Researcher: The target is a polymerase beta nucleotidyltransferase domain-containing protein from Bacillales, and the binder is a nanobody, numbered sequentially along its chain.

Target: MEENRERILMALKGIITDTLHDTDAKVYLFGSWAREEEKQSSDIDIAVESNSRISSSKWFELHDIIEESTIPYRVDIVNLEHASSALIKNVKKEGILWSGFGND

Starting nanobody: QVQLVESGGGLVQAGGSLRLSCGASGTDLSKIMMGWYRQASGKQRELVASIDDDDTKTYADSVKGRFTISRDNAKNTVYLQMNSLKPEDTAVYYCKAFYFSIRTLNFYWGQGTQVTVSS

Folding the sequences together gives this model.
Amino acid sequence: MEENRERILMALKGIITDTLHDTDAKVYLFGSWAREEEKQSSDIDIAVESNSRISSSKWFELHDIIEESTIPYRVDIVNLEHASSALIKNVKKEGILWSGFGND
Amino acid sequence: QVQLVESGGGLVQAGGSLRLSCGASGTDLSKIMMGWYRQASGKQRELVASIDDDDTKTYADSVKGRFTISRDNAKNTVYLQMNSLKPEDTAVYYCKAFYFSIRTLNFYWGQGTQVTVSS
């Protein structure tokens, strides 16, 4: 139920925050999981926004840790730097900020 | 769809050299980031070298000074030059790529090529 949902999201948030902690990245949860409309087949949608370039080794590391985790869902990562303006607007409108704001 | 094919593996004596190749198809290599991984029997797969689209390179500490990653965009190929090989370098070597699309990061693996370093 909600406890399993929160446990999964907390684990994913921990992985992403630890991996990107030394960058200026902002990280958002968006999509069906942010709207609490997720189904068993729903991917977890994550958006990353950064003013500075995130190195390729960081992107490889992030994907490796998620792939080897116990998270039972596919995690889709979007880099907002390369996203369409429609997607950026949607993430900013409905996304839940995970890093940079903490306990807002 | 991106497809990656590794080649250049084989058997080599300690102290020898090999050059691995990773040919990409289905995309322009100049727009993708590439990494070489290896997996020794019974161990986790590890990133040994990476190169991004501006040729910024990284290396694992275990291979620094011995391995060199490079790319040839005209041939859509990334190379791993492996010098001063040790038995500990014995592994299946994989290339992995990712690129940014409008919506998502896309990651692709090659099928791997065996490198065996005999003492």

How does it sit?

Modeller: All structures and binding outcomes here are computed, not measured. Binder Met33, Tyr37, Phe98 and Phe107 cover the target helix carrying Ser56, Trp59, Phe60 and His63. Binder Lys96 forms a salt bridge with target Asp64, as do binder Asp52 and Asp53 with target Arg53. In CDR3, Leu105 makes a backbone hydrogen bond with target strand residue Ile77.

Researcher: Take M33L, F98L and I102E. Met33 in CDR1 touches target Ser56; in CDR3, Phe98 covers target Ser56, Trp59 and Phe60, and Ile102 grazes the target around His82. Are these replacements likely to hurt?

Modeller: No, they are predicted to help, and this becomes the running best. Both leucines meet target Trp59 and Phe60, while Glu102 has no stable partner. Branched aliphatic chains may fit those rings well, though no replacement is isolated.

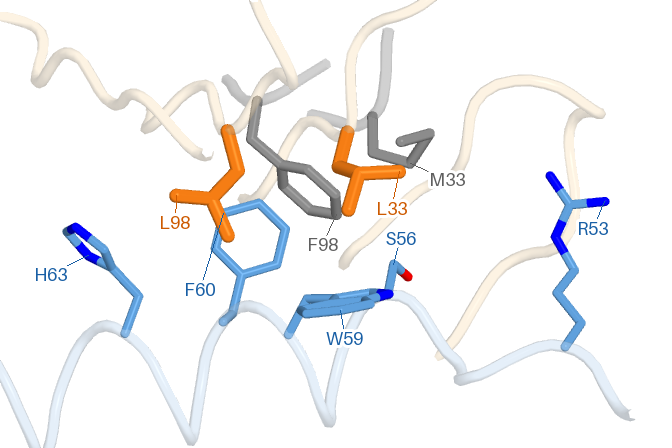
F98L and M33L beside target Trp59 and Phe60, with old side chains gray, new ones orange and target residues blue. In every panel, a dashed line is a polar contact in that particular model; the discussion ignores those that don't recur across predictions.

Researcher: Next, L33Y, D52I and D53N, changing that leucine and the CDR2 aspartates paired with target Arg53. Is binding preserved, improved or reduced?

Modeller: Greatly reduced, by prediction, with no reliable placement. Lost charge pairing or crowding by tyrosine could be responsible.

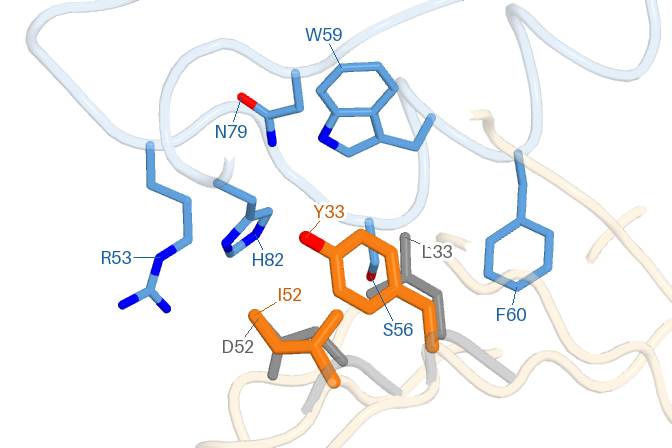
L33Y and D52I near target Arg53, Ser56 and Trp59.

Researcher: Consider L33W, I51V and K96N. Leu33 lies on the target helix, Ile51 brushes target Ser56, and Lys96 bonds to target His63 and Asp64. Does this variant outperform the running best?

Modeller: No, it is predicted to underperform badly, and its position is uncertain. Tryptophan may be too bulky, and asparagine cannot form lysine's salt bridge.

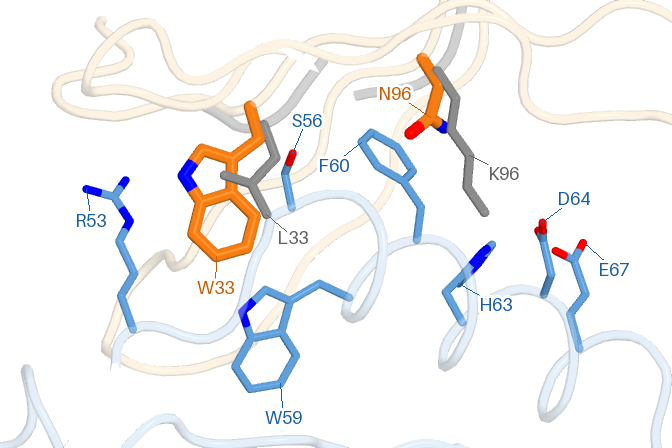
L33W and K96N near target Phe60, His63 and Asp64.

Researcher: Thr104 in CDR3 rests against target Asp76. What does T104S do?

Modeller: It strengthens predicted binding and is carried forward. Serine keeps that contact, while binder Phe100 reaches target His82, and binder Ser50 and Glu102 gain hydrogen bonds to target Ser57 and Ser84. Dropping a methyl group may let the loop settle.

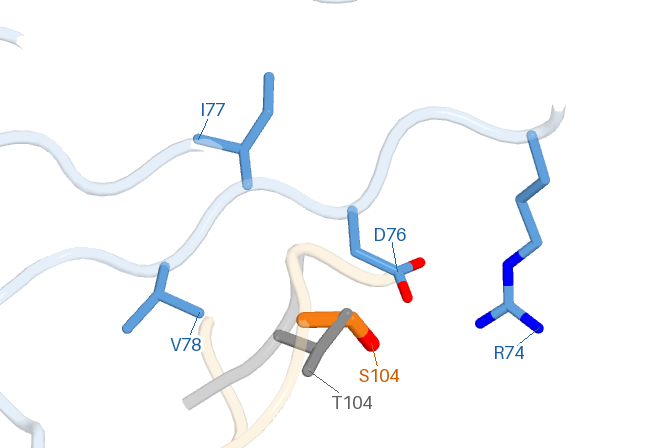
T104S beside target Asp76 and Ile77.

Researcher: Now L33S, S50Q and T56V. Leu33 covers target Trp59 and Phe60; in CDR2, Ser50 hydrogen-bonds to target Ser56 and Ser57, and Thr56 skims target Ser56. Is harm likely?

Modeller: Yes, a large loss is predicted. Ser33 and Gln50 hydrogen-bond to the target serines, but Ser33 misses target Trp59 and Val56 has no lasting contact. Polar bonds probably cannot replace the hydrophobic cover.

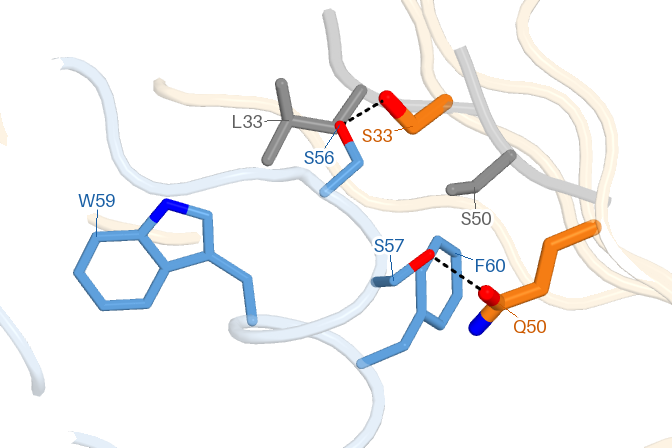
S50Q and L33S near target Ser56, Ser57 and Phe60.

Researcher: Within CDR3, take F100W, E102R, L105F and F107L. Phe100 contacts target Trp59, Asn79 and His82, Glu102 bonds to target Ser84, Leu105 pairs with target Ile77, and Phe107 meets target His63 and Glu67. Does binding hold, rise or fall?

Modeller: It falls sharply in the prediction. Trp100 bonds to target His82 and Arg102 reaches target Leu87, but Leu107 disengages and Phe105 loses the backbone pairing, which may be the main cost.

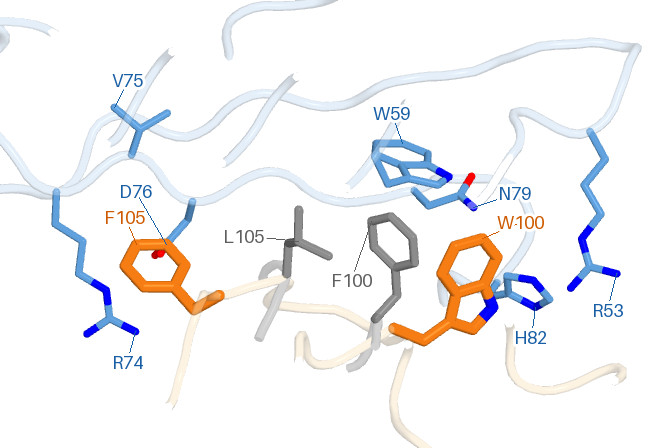
F100W and L105F near target Trp59, Asp76 and His82.

Researcher: Next come D52S, L98W, E102S and R103E. Leu98 sits against target Trp59, Phe60 and His63, and Glu102 bonds to target Ser84. Asp52 now only grazes target Arg53, and Arg103 target Asp76. Does this beat the running best?

Modeller: No, it is predicted to be far weaker. Trp98 leaves the helix for target Ile77, and binder Leu105 loses its backbone bond there, suggesting that the large ring displaces the loop.

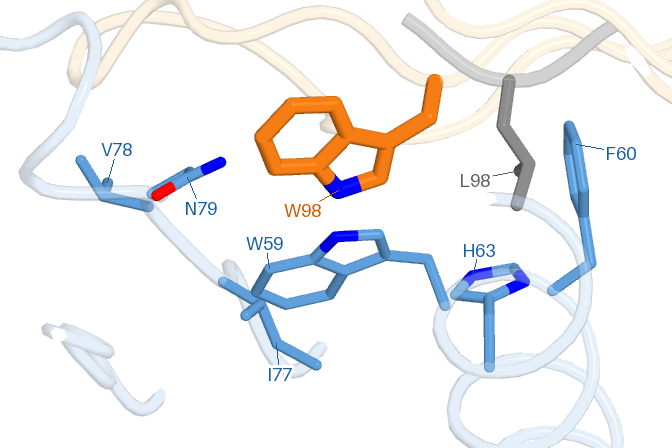
L98W near target Trp59, Phe60 and Ile77.

Researcher: Take I32L, T58N, N106L and F107G. Ile32 and Asn106 have no regular partners, Thr58 in CDR2 touches target Ser57, and Phe107 lies against target His63 and Glu67. What happens to binding?

Modeller: It is predicted to strengthen, making this the running best. Asn58 adds a hydrogen bond to target Ser56, and binder Leu105 regains target Trp59. Leu106 and Gly107 only brush target His63, and Leu32 stays clear. The new bond or a less crowded CDR3 could explain it.

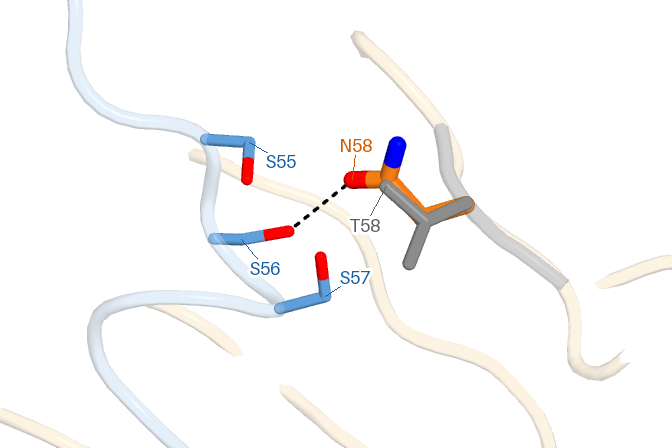
T58N beside target Ser56 and Ser57.

Researcher: What about L33E, L98N, F100L and E102N? Leu33, Leu98 and Phe100 all touch target Trp59, while Glu102 skims target Ser84. Would these hurt?

Modeller: Yes, severely, according to the prediction, and no convincing complex emerges. Polar side chains at 33 and 98 probably suit the aromatic patch poorly.

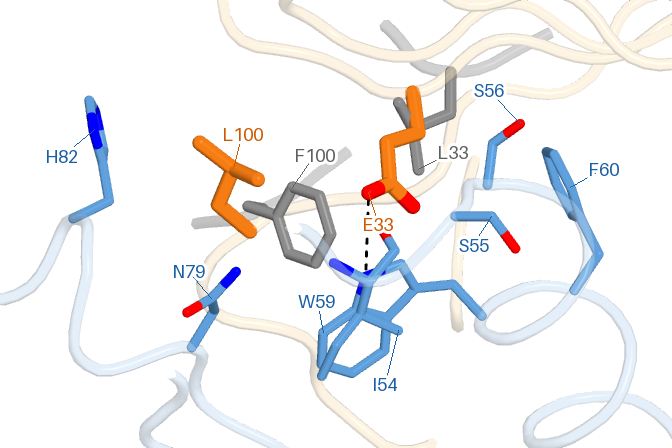
L33E and F100L near target Trp59, Phe60 and His82.

Researcher: Ser50 hydrogen-bonds to target Ser56 and touches Phe60. Is binding preserved, improved or reduced after S50P?

Modeller: Predicted binding is preserved, so the running best stands. Proline nestles against target Ser57 and Phe60, and binder Asn58 shifts its bond to target Ser57. The hydroxyl at 50 seems dispensable.

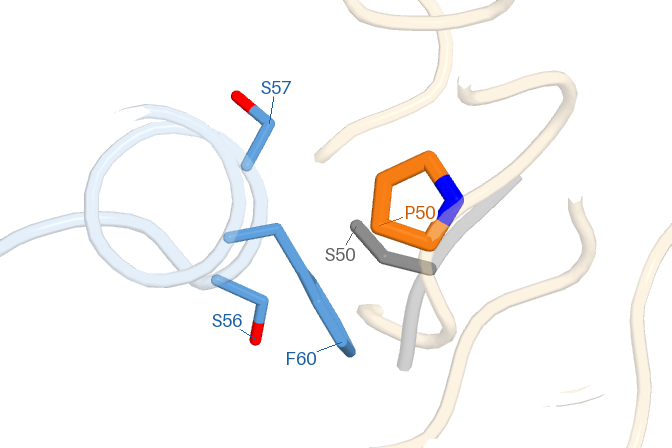
S50P beside target Ser56, Ser57 and Phe60.

Researcher: Arg103 lightly touches target Asp76 and Val78. Does R103H outperform the running best?

Modeller: No, they are predicted to perform alike, and arginine stays. Histidine makes the same faint contacts, suggesting a peripheral position.

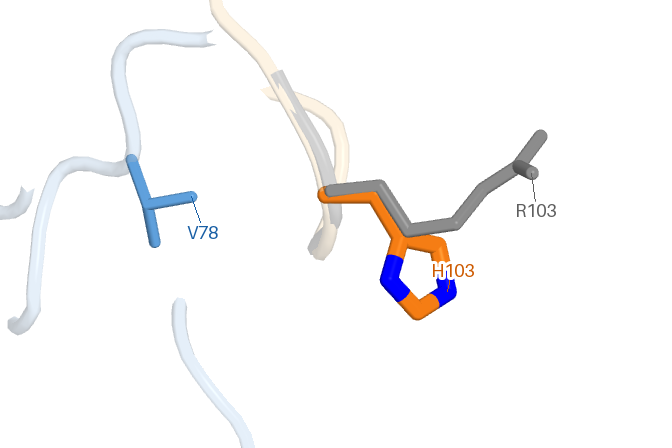
R103H near target Val78.

Researcher: Now M34L, N58L, F100I and S104M. Met34 grazes target Phe60, Asn58 bonds to target Ser56, Phe100 spans target Trp59, Asn79 and His82, and Ser104 now hydrogen-bonds to target Asp76. What is the effect?

Modeller: Predicted binding weakens greatly. Leu58 and Met104 cannot make those side-chain bonds, and Ile100 keeps only target Trp59. These losses probably add up.

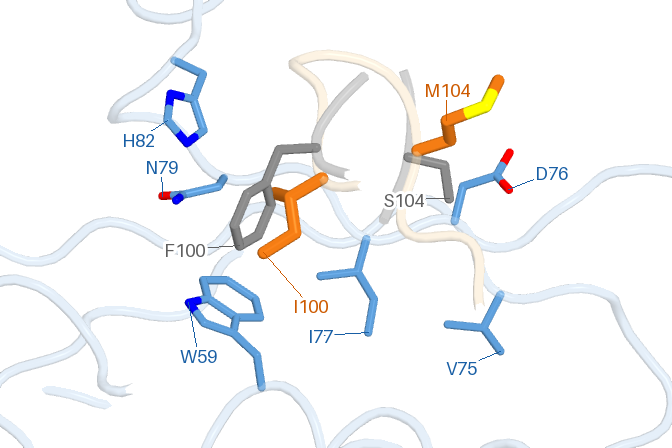
F100I and S104M near target Trp59, Asp76 and His82.

Researcher: Consider N58D, S101T and S104G. Asn58 and Ser104 bond to target Ser56 and Asp76 respectively, while Ser101 is unengaged. Is this likely to hurt?

Modeller: No, predicted binding stays about level, and the running best is unchanged. Asp58 bonds to target Ser57, while Thr101 and Gly104 merely skim the target strand. Small size may matter more at 104 than the hydrogen bond.

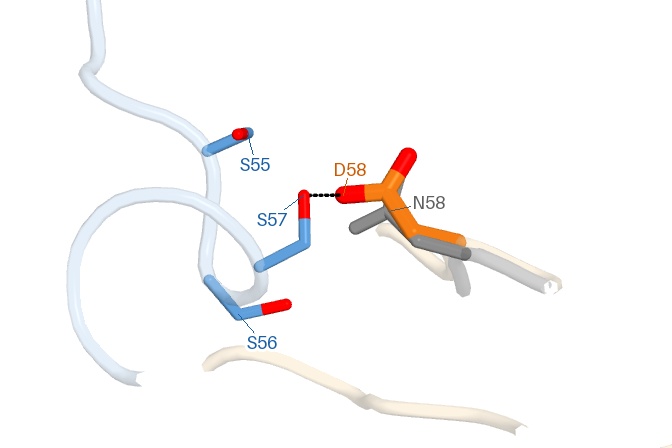
N58D beside target Ser56 and Ser57.

Researcher: Take G35D, K96A, E102R and S104T. Lys96 now pairs with both target Asp64 and Glu67, and Ser104 with target Asp76. Gly35 grazes target Phe60, and Glu102 target Ser84. Does binding hold, rise or fall?

Modeller: A steep fall is predicted, without a dependable binding arrangement. Removing the lysine while adding an acid near an acidic helix is a plausible cause.

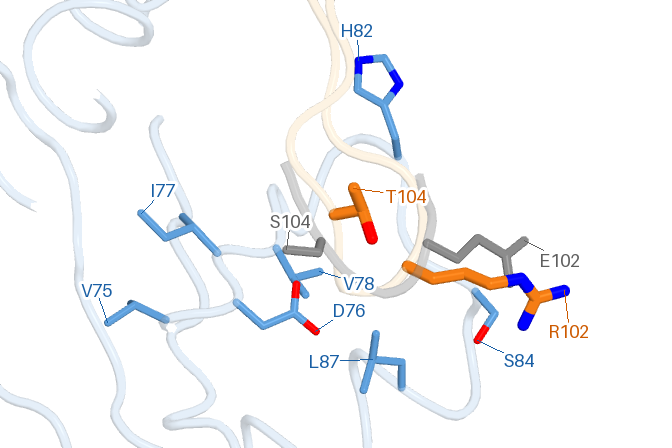
S104T and E102R near target Asp76, His82 and Ser84.

Researcher: Next, D54Q, A97I, L98Y and G107N. Asp54 pairs with target Arg53, Leu98 covers target Trp59, Phe60 and His63, and Ala97 and Gly107 brush that helix. Does this variant beat the running best?

Modeller: No, it is predicted to fall far short. Tyr98 keeps those partners and Asn107 meets target His63, but Gln54 forfeits the salt bridge. Binder Ser104 and Leu105 lose target Asp76 and Trp59 respectively, perhaps because added bulk shifts CDR3.

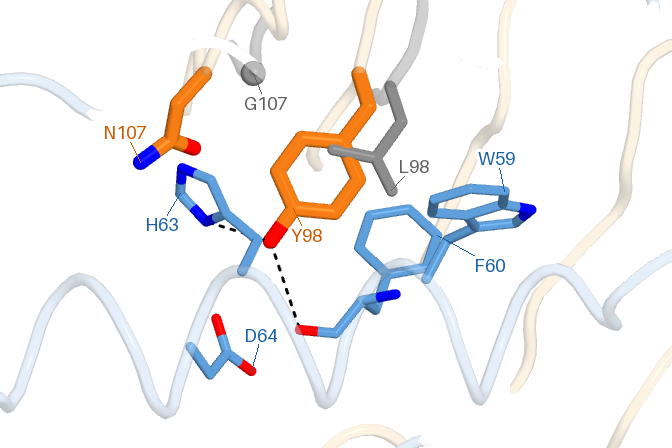
L98Y and G107N near target Trp59, Phe60 and His63.

Researcher: Consider D53V, L98F, F100P and S104H. Asp53 pairs with target Arg53, Leu98 and Phe100 touch target Trp59, and Ser104 bonds to target Asp76. What do these do?

Modeller: They weaken predicted binding greatly. The salt bridge and hydrogen bond disappear, and binder Phe98, Pro100 and Leu105 all miss target Trp59. Uncovering that ring is probably costly.

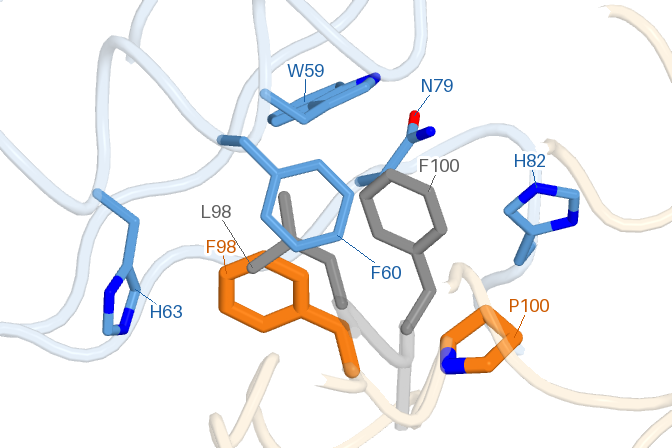
L98F and F100P near target Trp59, Phe60 and His82.

Researcher: Which design is best overall, and what does this target want?

Modeller: The best combines I32L, M33L, T58N, F98L, I102E, T104S, N106L and F107G. It is predicted to bind far better than the start, with a confidently modelled interface.

Final nanobody: QVQLVESGGGLVQAGGSLRLSCGASGTDLSKLLMGWYRQASGKQRELVASIDDDDTKNYADSVKGRFTISRDNAKNTVYLQMNSLKPEDTAVYYCKALYFSERSLLGYWGQGTQVTVSS

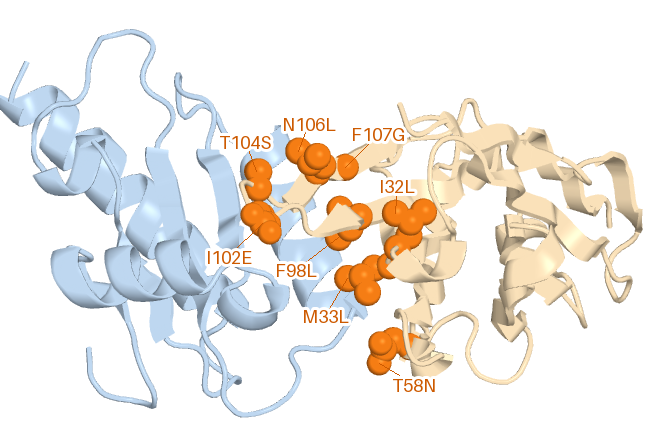
The final complex, with the target pale blue, the binder pale orange and side chains changed from the start as orange spheres.

Modeller: The predictions favor hydrophobic cover around target Trp59, from leucines at binder positions 33, 98 and 105 and phenylalanine at 100, with Leu105 keeping its backbone bond to target Ile77. They favor binder Lys96 against target Asp64 and Glu67, binder Tyr37 against target Phe60 and Asp64, and aspartates at 52 to 54 facing target Arg53. Binder position 58 suits a short polar chain, and 104 a small residue. They disfavor aromatic or polar replacements at 33 and 98, bulk at 104, and removing those charge pairs, though these warnings come from variants with several replacements at once.